Target, a GP-PDE domain-containing protein or one domain of it: MQIFAHRGSSGTRPENTLPAFAEAVRIGVDGIELDVQLTKDQQVIVMHDETVDRTTDGKGAIIDKTLAEIKKLNAGSWFDERYSSTKVPTLKEVVDLLVARNYRGILGIELKTDKEAYPGIEEKVSALMTSQQWPFTYWYSSFNMDTLERIYALEPQTRIDFIMDKADVPPLVFEKTEIQGIHPNIEWVWANAEEIAAFDLAIRPWTVNKKEDVKRCIDCQVTGIFTDFPEMAMDIKRSYRGKK

Starting design, a 93-residue minibinder: SKELEKELKKLTVEELNEFVDKLEKEYEELAPYIKDEGKKIIAQSAISVLKSLIEFPLEPNPKGSAAGIVDDVFMSHLNQLLDVLKEGKEEKQ

In silico complex, binder last:
Amino acid sequence: MQIFAHRGSSGTRPENTLPAFAEAVRIGVDGIELDVQLTKDQQVIVMHDETVDRTTDGKGAIIDKTLAEIKKLNAGSWFDERYSSTKVPTLKEVVDLLVARNYRGILGIELKTDKEAYPGIEEKVSALMTSQQWPFTYWYSSFNMDTLERIYALEPQTRIDFIMDKADVPPLVFEKTEIQGIHPNIEWVWANAEEIAAFDLAIRPWTVNKKEDVKRCIDCQVTGIFTDFPEMAMDIKRSYRGKK
Amino acid sequence: SKELEKELKKLTVEELNEFVDKLEKEYEELAPYIKDEGKKIIAQSAISVLKSLIEFPLEPNPKGSAAGIVDDVFMSHLNQLLDVLKEGKEEKQ
Repeated sequence: MQIFAHRGSSGTRPENTLPAFAEAVRIGVDGIELDVQLTKDQQVIVMHDETVDRTTDGKGAIIDKTLAEIKKLNAGSWFDERYSSTKVPTLKEVVDLLVARNYRGILGIELKTDKEAYPGIEEKVSALMTSQQWPFTYWYSSFNMDTLERIYALEPQTRIDFIMDKADVPPLVFEKTEIQGIHPNIEWVWANAEEIAAFDLAIRPWTVNKKEDVKRCIDCQVTGIFTDFPEMAMDIKRSYRGKK
Repeated sequence: SKELEKELKKLTVEELNEFVDKLEKEYEELAPYIKDEGKKIIAQSAISVLKSLIEFPLEPNPKGSAAGIVDDVFMSHLNQLLDVLKEGKEEKQ
């Protein structure tokens, strides 16, 4: 079972920031997940929400701000004052950090286009990710099927996964051979526990933060998990043998 | 074997951090004169990587020495930043 650091080691560092990603690399996770958004001036930044209000000292929508305005924000003190110098990263800052730290796992890149369309985000993200060879592998994920189709057209050799926030898998997911995996809510896994091992898709639920839920996911034979606590989850992966 | 690399390796971690902070301040002063957005993105990324390597070194650094941090990876990002700063000074005139 693969362990993905959800927005980095976000239970111990501010989510979607360089400290959270550096900690995930130190832990030796199988994968790192992050969320990308597009600024007013067409720069790709890493943040989960469409507004800056929850994870910074600022207010308002990302799409209404330039990168220069975003870079003035404190992205760490909301979590802990130790991170008061932490800023919102660009996708380039994250990938350069991962190279510098010799990260060789998986980078899952979520395109946040289900609320804001962000025209041009697929081209901007793909242009960066195809600009060089990386020592790590990467894939794309989204709640928005149109986004997945657009970025697959740009990178037909790159994996795409569909993210679900509802109970049922859309029938279209099974019809599209280019979709190799799903990221369901954990409750969908519990509802389908006996069928998981026979699924013809990679299954990686979110968000798996409790020790007992990590063990249960191993028993269900999911492909991987997204967790805010990757060190705890890695420790269980190493010690837990599962049920027969 | 660069002369700057040798000088930086003589520093403490605190002195190395002060050196990078000074370069960041210089970048912030020059940024309005840099027309190429790609160069600004490169400089921002280099600064972020350098700070991360100082704050969270790749290997244990019990001596608190810059020699345990300043390597080929560190110098690669530093040189990218210095190149952008040099071009920014030329554009400012």

The site centres on a helical stretch of the target bearing K92, E93, D96, L97, A100 and R101, a mix of charged and nonpolar side chains. The binder meets it with its third helix (I41, S45, S48, V49 and S52), the following loop (F56 and L58) and V73 of its fourth helix. All structures are predicted, and every binding outcome is computed from them rather than measured. Each candidate makes one or two swaps in the baseline, the best binder up to that point.

## Candidate 1

The variant with L to E at position 53 and F to L at position 56 is predicted to be far less able to bind. Originally, binder L53 grazes target R101 and F56 makes a backbone hydrogen bond with it. The variant cannot be placed reliably on the target, and neither swap can be singled out.

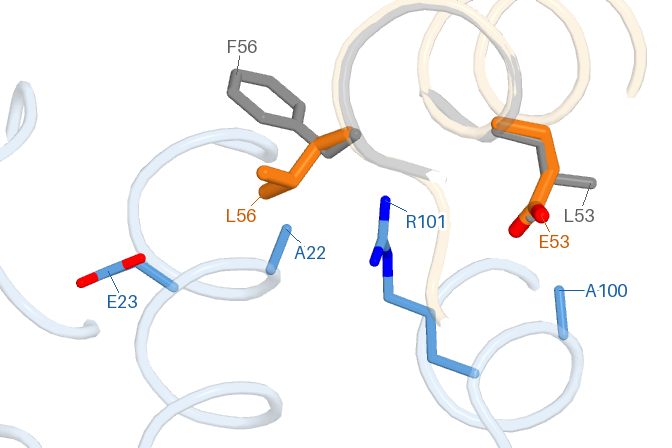
The swaps at 53 and 56, overlaid on the earlier pose near target A22, A100 and R101, with old side chains gray, new ones orange and target residues blue. In every panel, a dashed line is a polar contact in that particular model; the description keeps to bonds found in a majority of the models.

## Candidate 2

Computed for I to E at position 42 with S to A at position 52: much tighter binding. Binder position 42 brushes target K92 before and after. S52 hydrogen-bonds to target R101, whereas A52 lightly touches L97 and R101. Binder S45 now rests against target K92, and F56 against target P19 and A22. An acid near lysine and a methyl group near leucine are both plausible fits, but their effects are not separated. Both swaps enter the baseline.

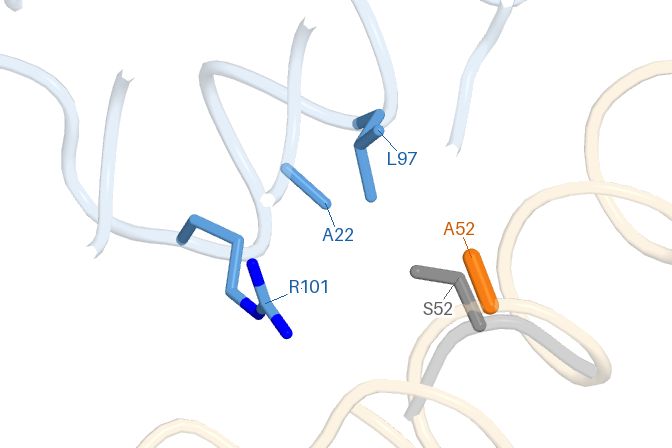
S to A at position 52, with target A22, L97 and R101.

## Candidate 3

With H to R at position 77, the predicted interaction is reinforced. Binder H77 only skims target A100, while the longer arginine also reaches D96 and V99, though lightly. Its positive charge may offset the acidity of target D96, which binder E42 now approaches. Binder S45 loses its packing with target K92. R77 is carried forward.

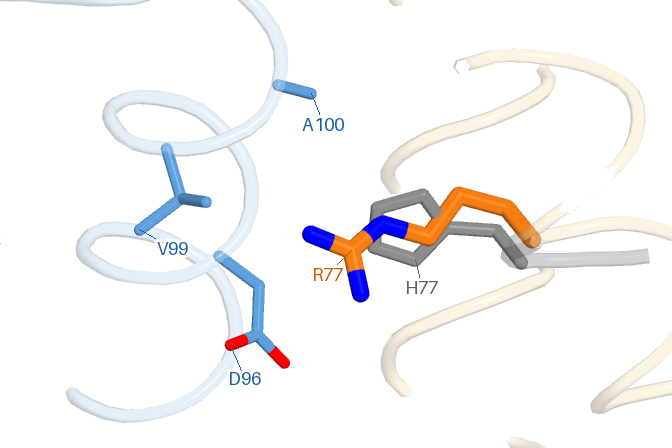
H to R at position 77, with target D96, V99 and A100.

## Candidate 4

In this model, E to Y at position 24 leaves binding about the same. Binder E24, on the second helix, just reaches target K87, and tyrosine makes no lasting contact. The position seems peripheral, and the baseline stands.

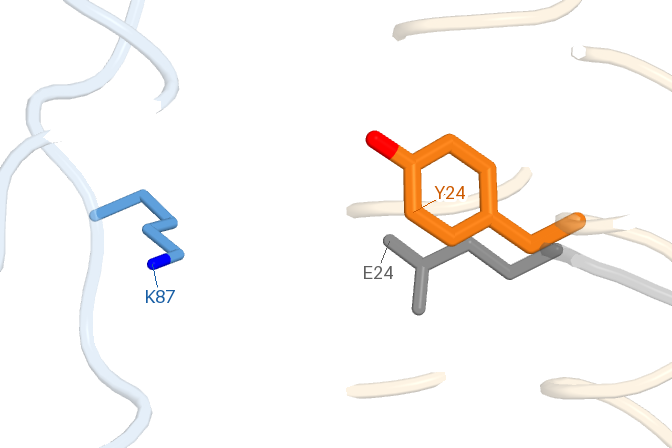
E to Y at position 24, with target K87.

## Candidate 5

The variant with L to D at position 53 is expected to bind far less well. In the baseline, binder L53 lies against target R101. Aspartate forms a salt bridge there, and binder R77 gains one with target D96, but binder L58 loses its packing with R101. Nonpolar cover for the arginine's long side chain may matter more than pairing its charge.

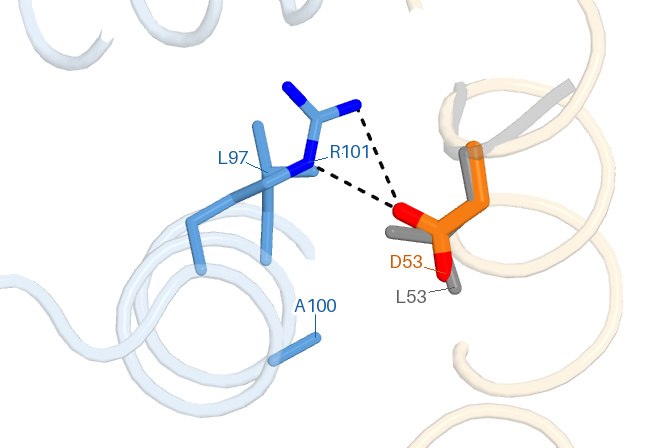
L to D at position 53, with target L97, A100 and R101.

## Candidate 6

Computed for Q to D at position 44 with R to H at position 77: much weaker binding. Binder Q44 brushes target L67 and E93, and aspartate keeps only E93, a like charge. H77 retains just a light touch on target D96, and binder V49 stops packing against target L97. Undoing the favorable arginine probably explains part of the loss.

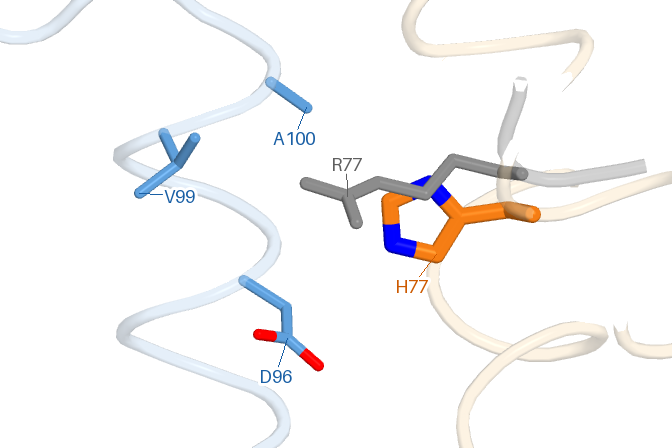
R to H at position 77, with target D96, V99 and A100.

## Candidate 7

With Q to H at position 44, the modelled interaction is undermined. Like aspartate, histidine stays near target E93 but loses L67. The baseline's salt bridge between binder E42 and target K92 also disappears. Glutamine may help seat this end of the helix despite its faint contacts.

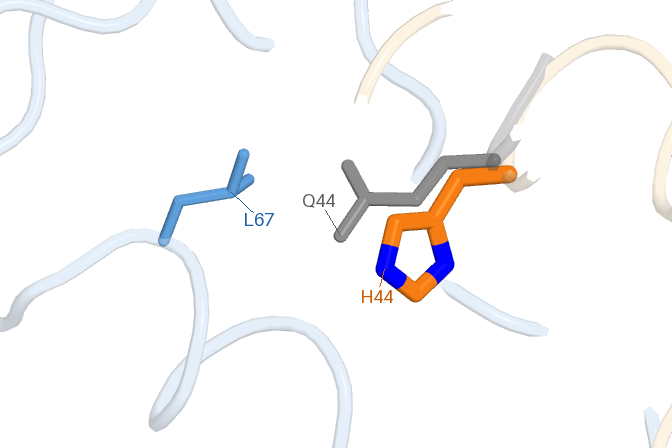
Q to H at position 44, with target L67.

## Candidate 8

In this model, S to D at position 45 with A to L at position 52 leaves the binder far worse at binding. In the baseline, binder S45 sits against target E93 and hydrogen-bonds to D96, while A52 makes a backbone hydrogen bond with target R101. The variant has no dependable bound arrangement. Charge repulsion at 45, crowding at 52, or both could be responsible.

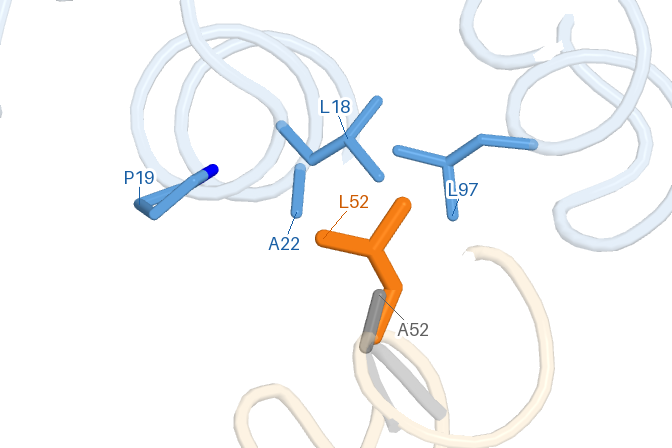
A to L at position 52, overlaid on the earlier pose, with target L18, P19, A22 and L97.

## Candidate 9

The variant with I to Q at position 41 and L to E at position 58 is predicted to bind about as well as the baseline. Binder Q41 lies against target K92 as isoleucine does. E58 keeps the leucine's contact with target R101 but loses R26, and small gains appear at binder S45 and R77. Both positions seem to tolerate polar side chains, but neither swap is kept.

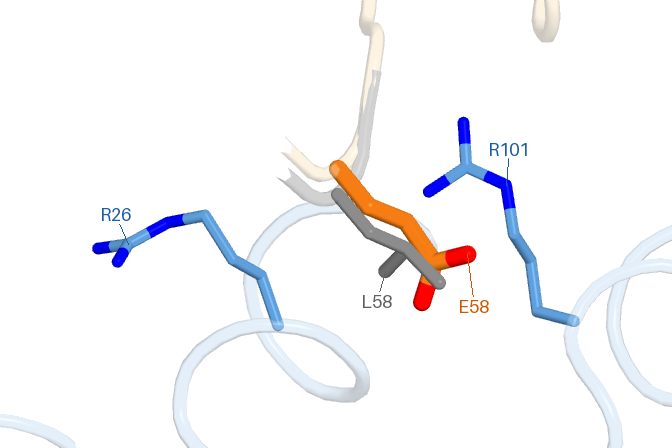
L to E at position 58, with target R26 and R101.

## Candidate 10

Computed for A to W at position 52 with L to W at position 53: much weaker binding. Binder A52 and L53 both contact target R101, whereas the double tryptophan variant yields no trustworthy complex. Two large rings probably overfill this space, though either might suffice.

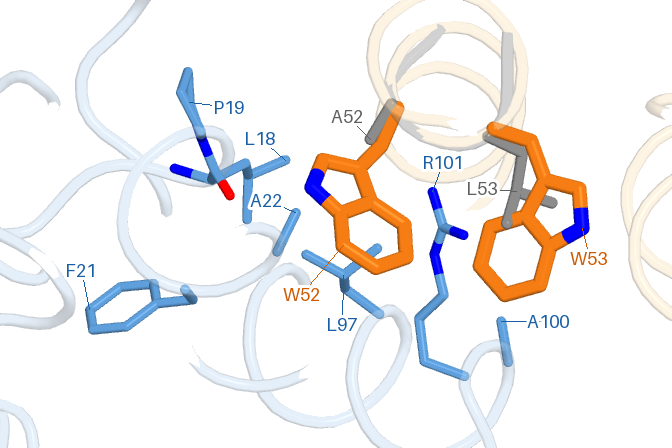
Tryptophans at 52 and 53, overlaid on the earlier pose, with target P19, A22, L97 and R101.

## Candidate 11

With F to H at position 56, the predicted interaction is essentially undisturbed. Binder F56 rests against target P19, A22 and Y83. Histidine loses Y83 but keeps the other two and the backbone hydrogen bond with target R101, suggesting that a smaller flat ring is enough. The baseline retains F56.

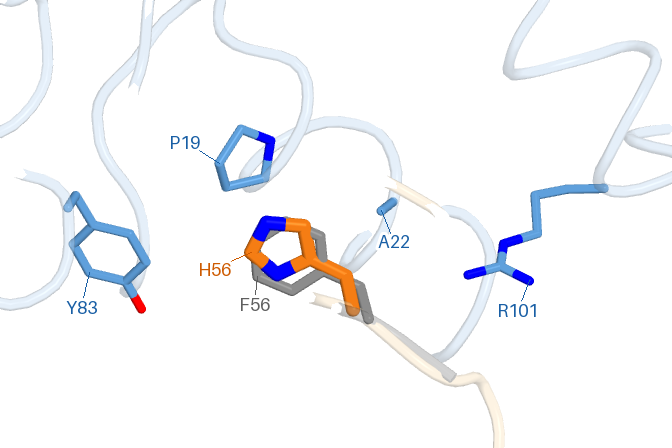
F to H at position 56, with target P19, A22, Y83 and R101.

## Candidate 12

In this model, S to D at position 45 with L to M at position 58 leaves the binder worse at binding. Binder D45 gains a salt bridge with target K92, but trades serine's hydrogen bond to D96 for a close like charge. Binder I41 and E42 lose their hold on K92, although R77 pairs with D96. M58 keeps target R26 and R101 and adds V25, so the aspartate is the likelier cause.

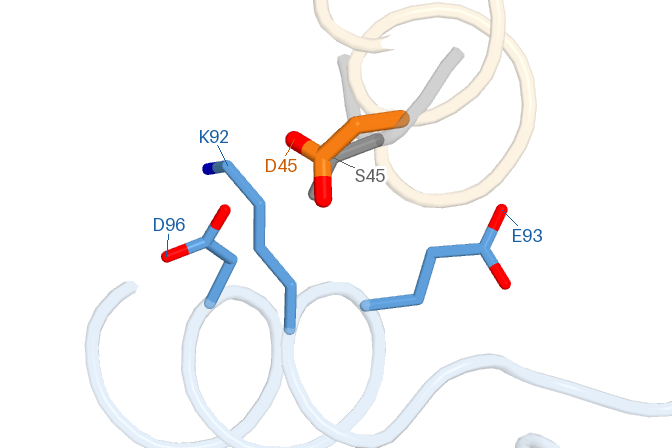
S to D at position 45, with target K92, E93 and D96.

## Candidate 13

The variant with S to D at position 48 and F to M at position 56 is expected to be far less able to bind. Binder S48 hydrogen-bonds to target E93, and F56 covers target P19, A22 and Y83, but the variant's placement is uncertain. An acid facing E93 and the loss of the ring are both possible causes.

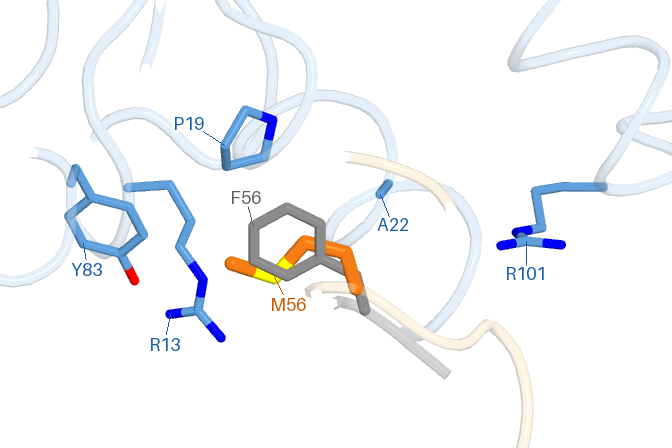
F to M at position 56, with target P19, A22, Y83 and R101.

## Candidate 14

Computed for F to K at position 56: much weaker binding. This swap alone leaves the complex without a reliable structure. A flexible, charged lysine presumably cannot replace a ring against target P19 and A22, and may be repelled by target R26 and R101.

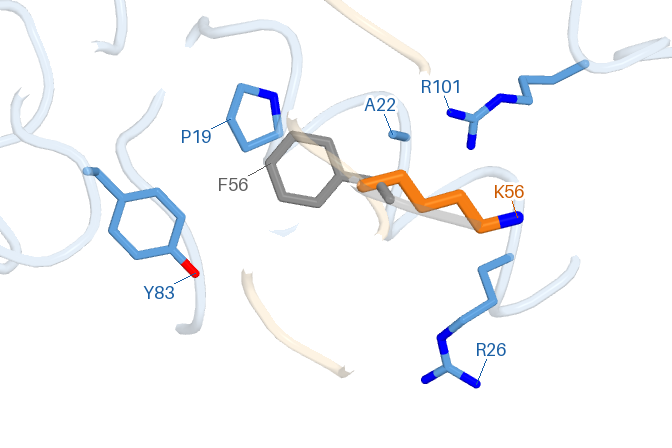
F to K at position 56, with target P19, A22, R26, Y83 and R101.

## Candidate 15

With E to M at position 24 and L to A at position 58, the modelled interaction is largely undisturbed. Binder M24 has no persistent contact with target K87, and A58 only grazes target R26 and R101, where leucine packs. Neither original side chain seems essential, and the baseline is unchanged.

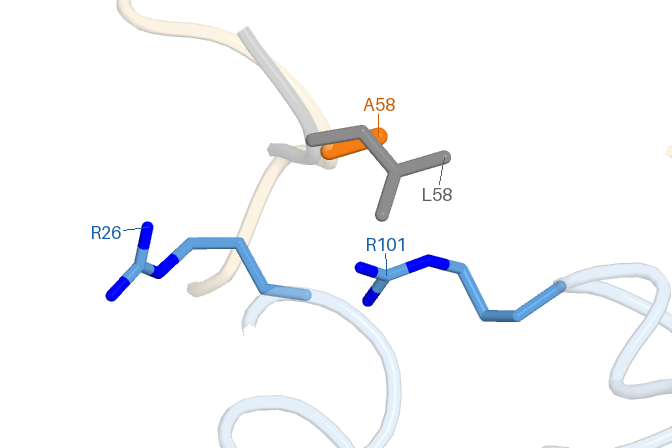
L to A at position 58, with target R26 and R101.

## Candidate 16

In this model, V to F at position 73 leaves the binder far worse at binding. Binder V73 rests on target A100, and phenylalanine spreads onto D96 and V99 too. However, binder I41 shifts from target K92 to L67, and the E42 salt bridge with K92 breaks. The bulky ring may push the third helix out of position.

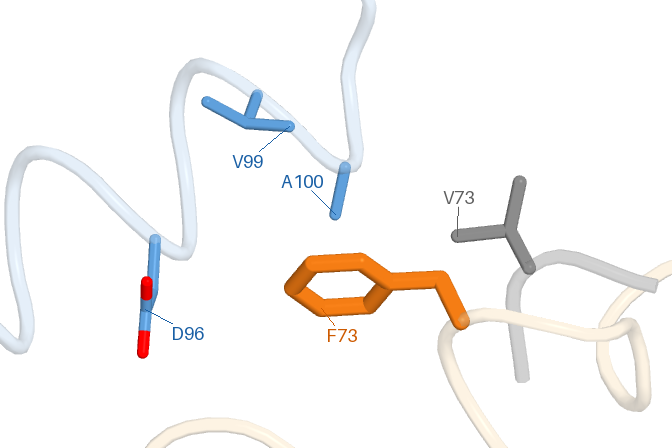
V to F at position 73, with target D96, V99 and A100.

## Candidate 17

The variant with S to E at position 45 and P to G at position 57 is predicted to bind far less well. Binder S45 contacts target E93 and D96, and P57 skims R101, but no credible complex emerges after the swaps. Glutamate may repel the two acids, while glycine may loosen the loop.

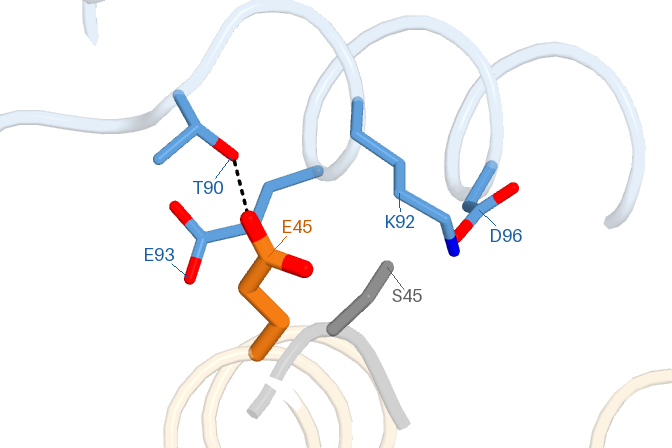
S to E at position 45, with target K92, E93 and D96.

## Candidate 18

Computed for E to Q at position 42 with S to H at position 45: much weaker binding. Glutamine lacks the charge for binder E42's salt bridge with target K92, and histidine adds bulk where S45 meets target E93 and D96. With no dependable structure, the two effects cannot be told apart.

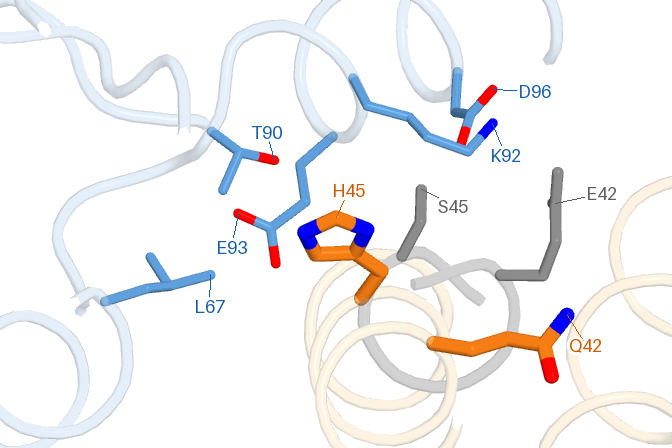
E to Q at position 42 and S to H at position 45, with target K92, E93 and D96.

## Final design and preferences of the site

The best design is candidate 3, which carries E42, A52 and R77. It has a confidently modelled interface and is predicted to bind far better than the start.

Final sequence: SKELEKELKKLTVEELNEFVDKLEKEYEELAPYIKDEGKKIEAQSAISVLKALIEFPLEPNPKGSAAGIVDDVFMSRLNQLLDVLKEGKEEKQ

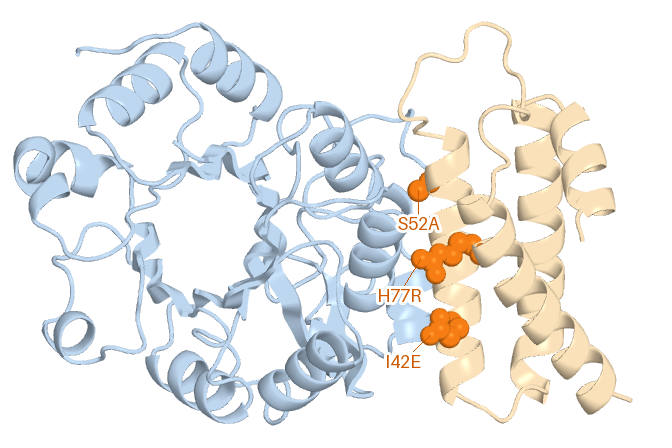
The final complex, with the target pale blue, the binder pale orange and side chains that differ from the start as orange spheres.

The predictions favor small hydrogen-bonding residues, binder S45 and S48, opposite target E93 and D96, although both are only ever replaced alongside another swap. Around them, binder E42 pairs with target K92, Q44 is preferred to histidine, and R77 suits the neighborhood of target D96. Compact nonpolar residues, binder V49, A52, L53 and V73, cover the target's L97, A100 and R101 patch. Binder position 56 favors a flat ring, F or H, against target P19 and A22, while positions 24, 41 and 58 appear tolerant.

The predictions argue against aspartate at 53, lysine at 56 and phenylalanine at 73. Less directly, they disfavor acids at 44, 45 and 48 and bulk at 45, 52 and 53. An added salt bridge or contact does not ensure a predicted gain here, particularly when existing contacts with target K92 or R101 are lost.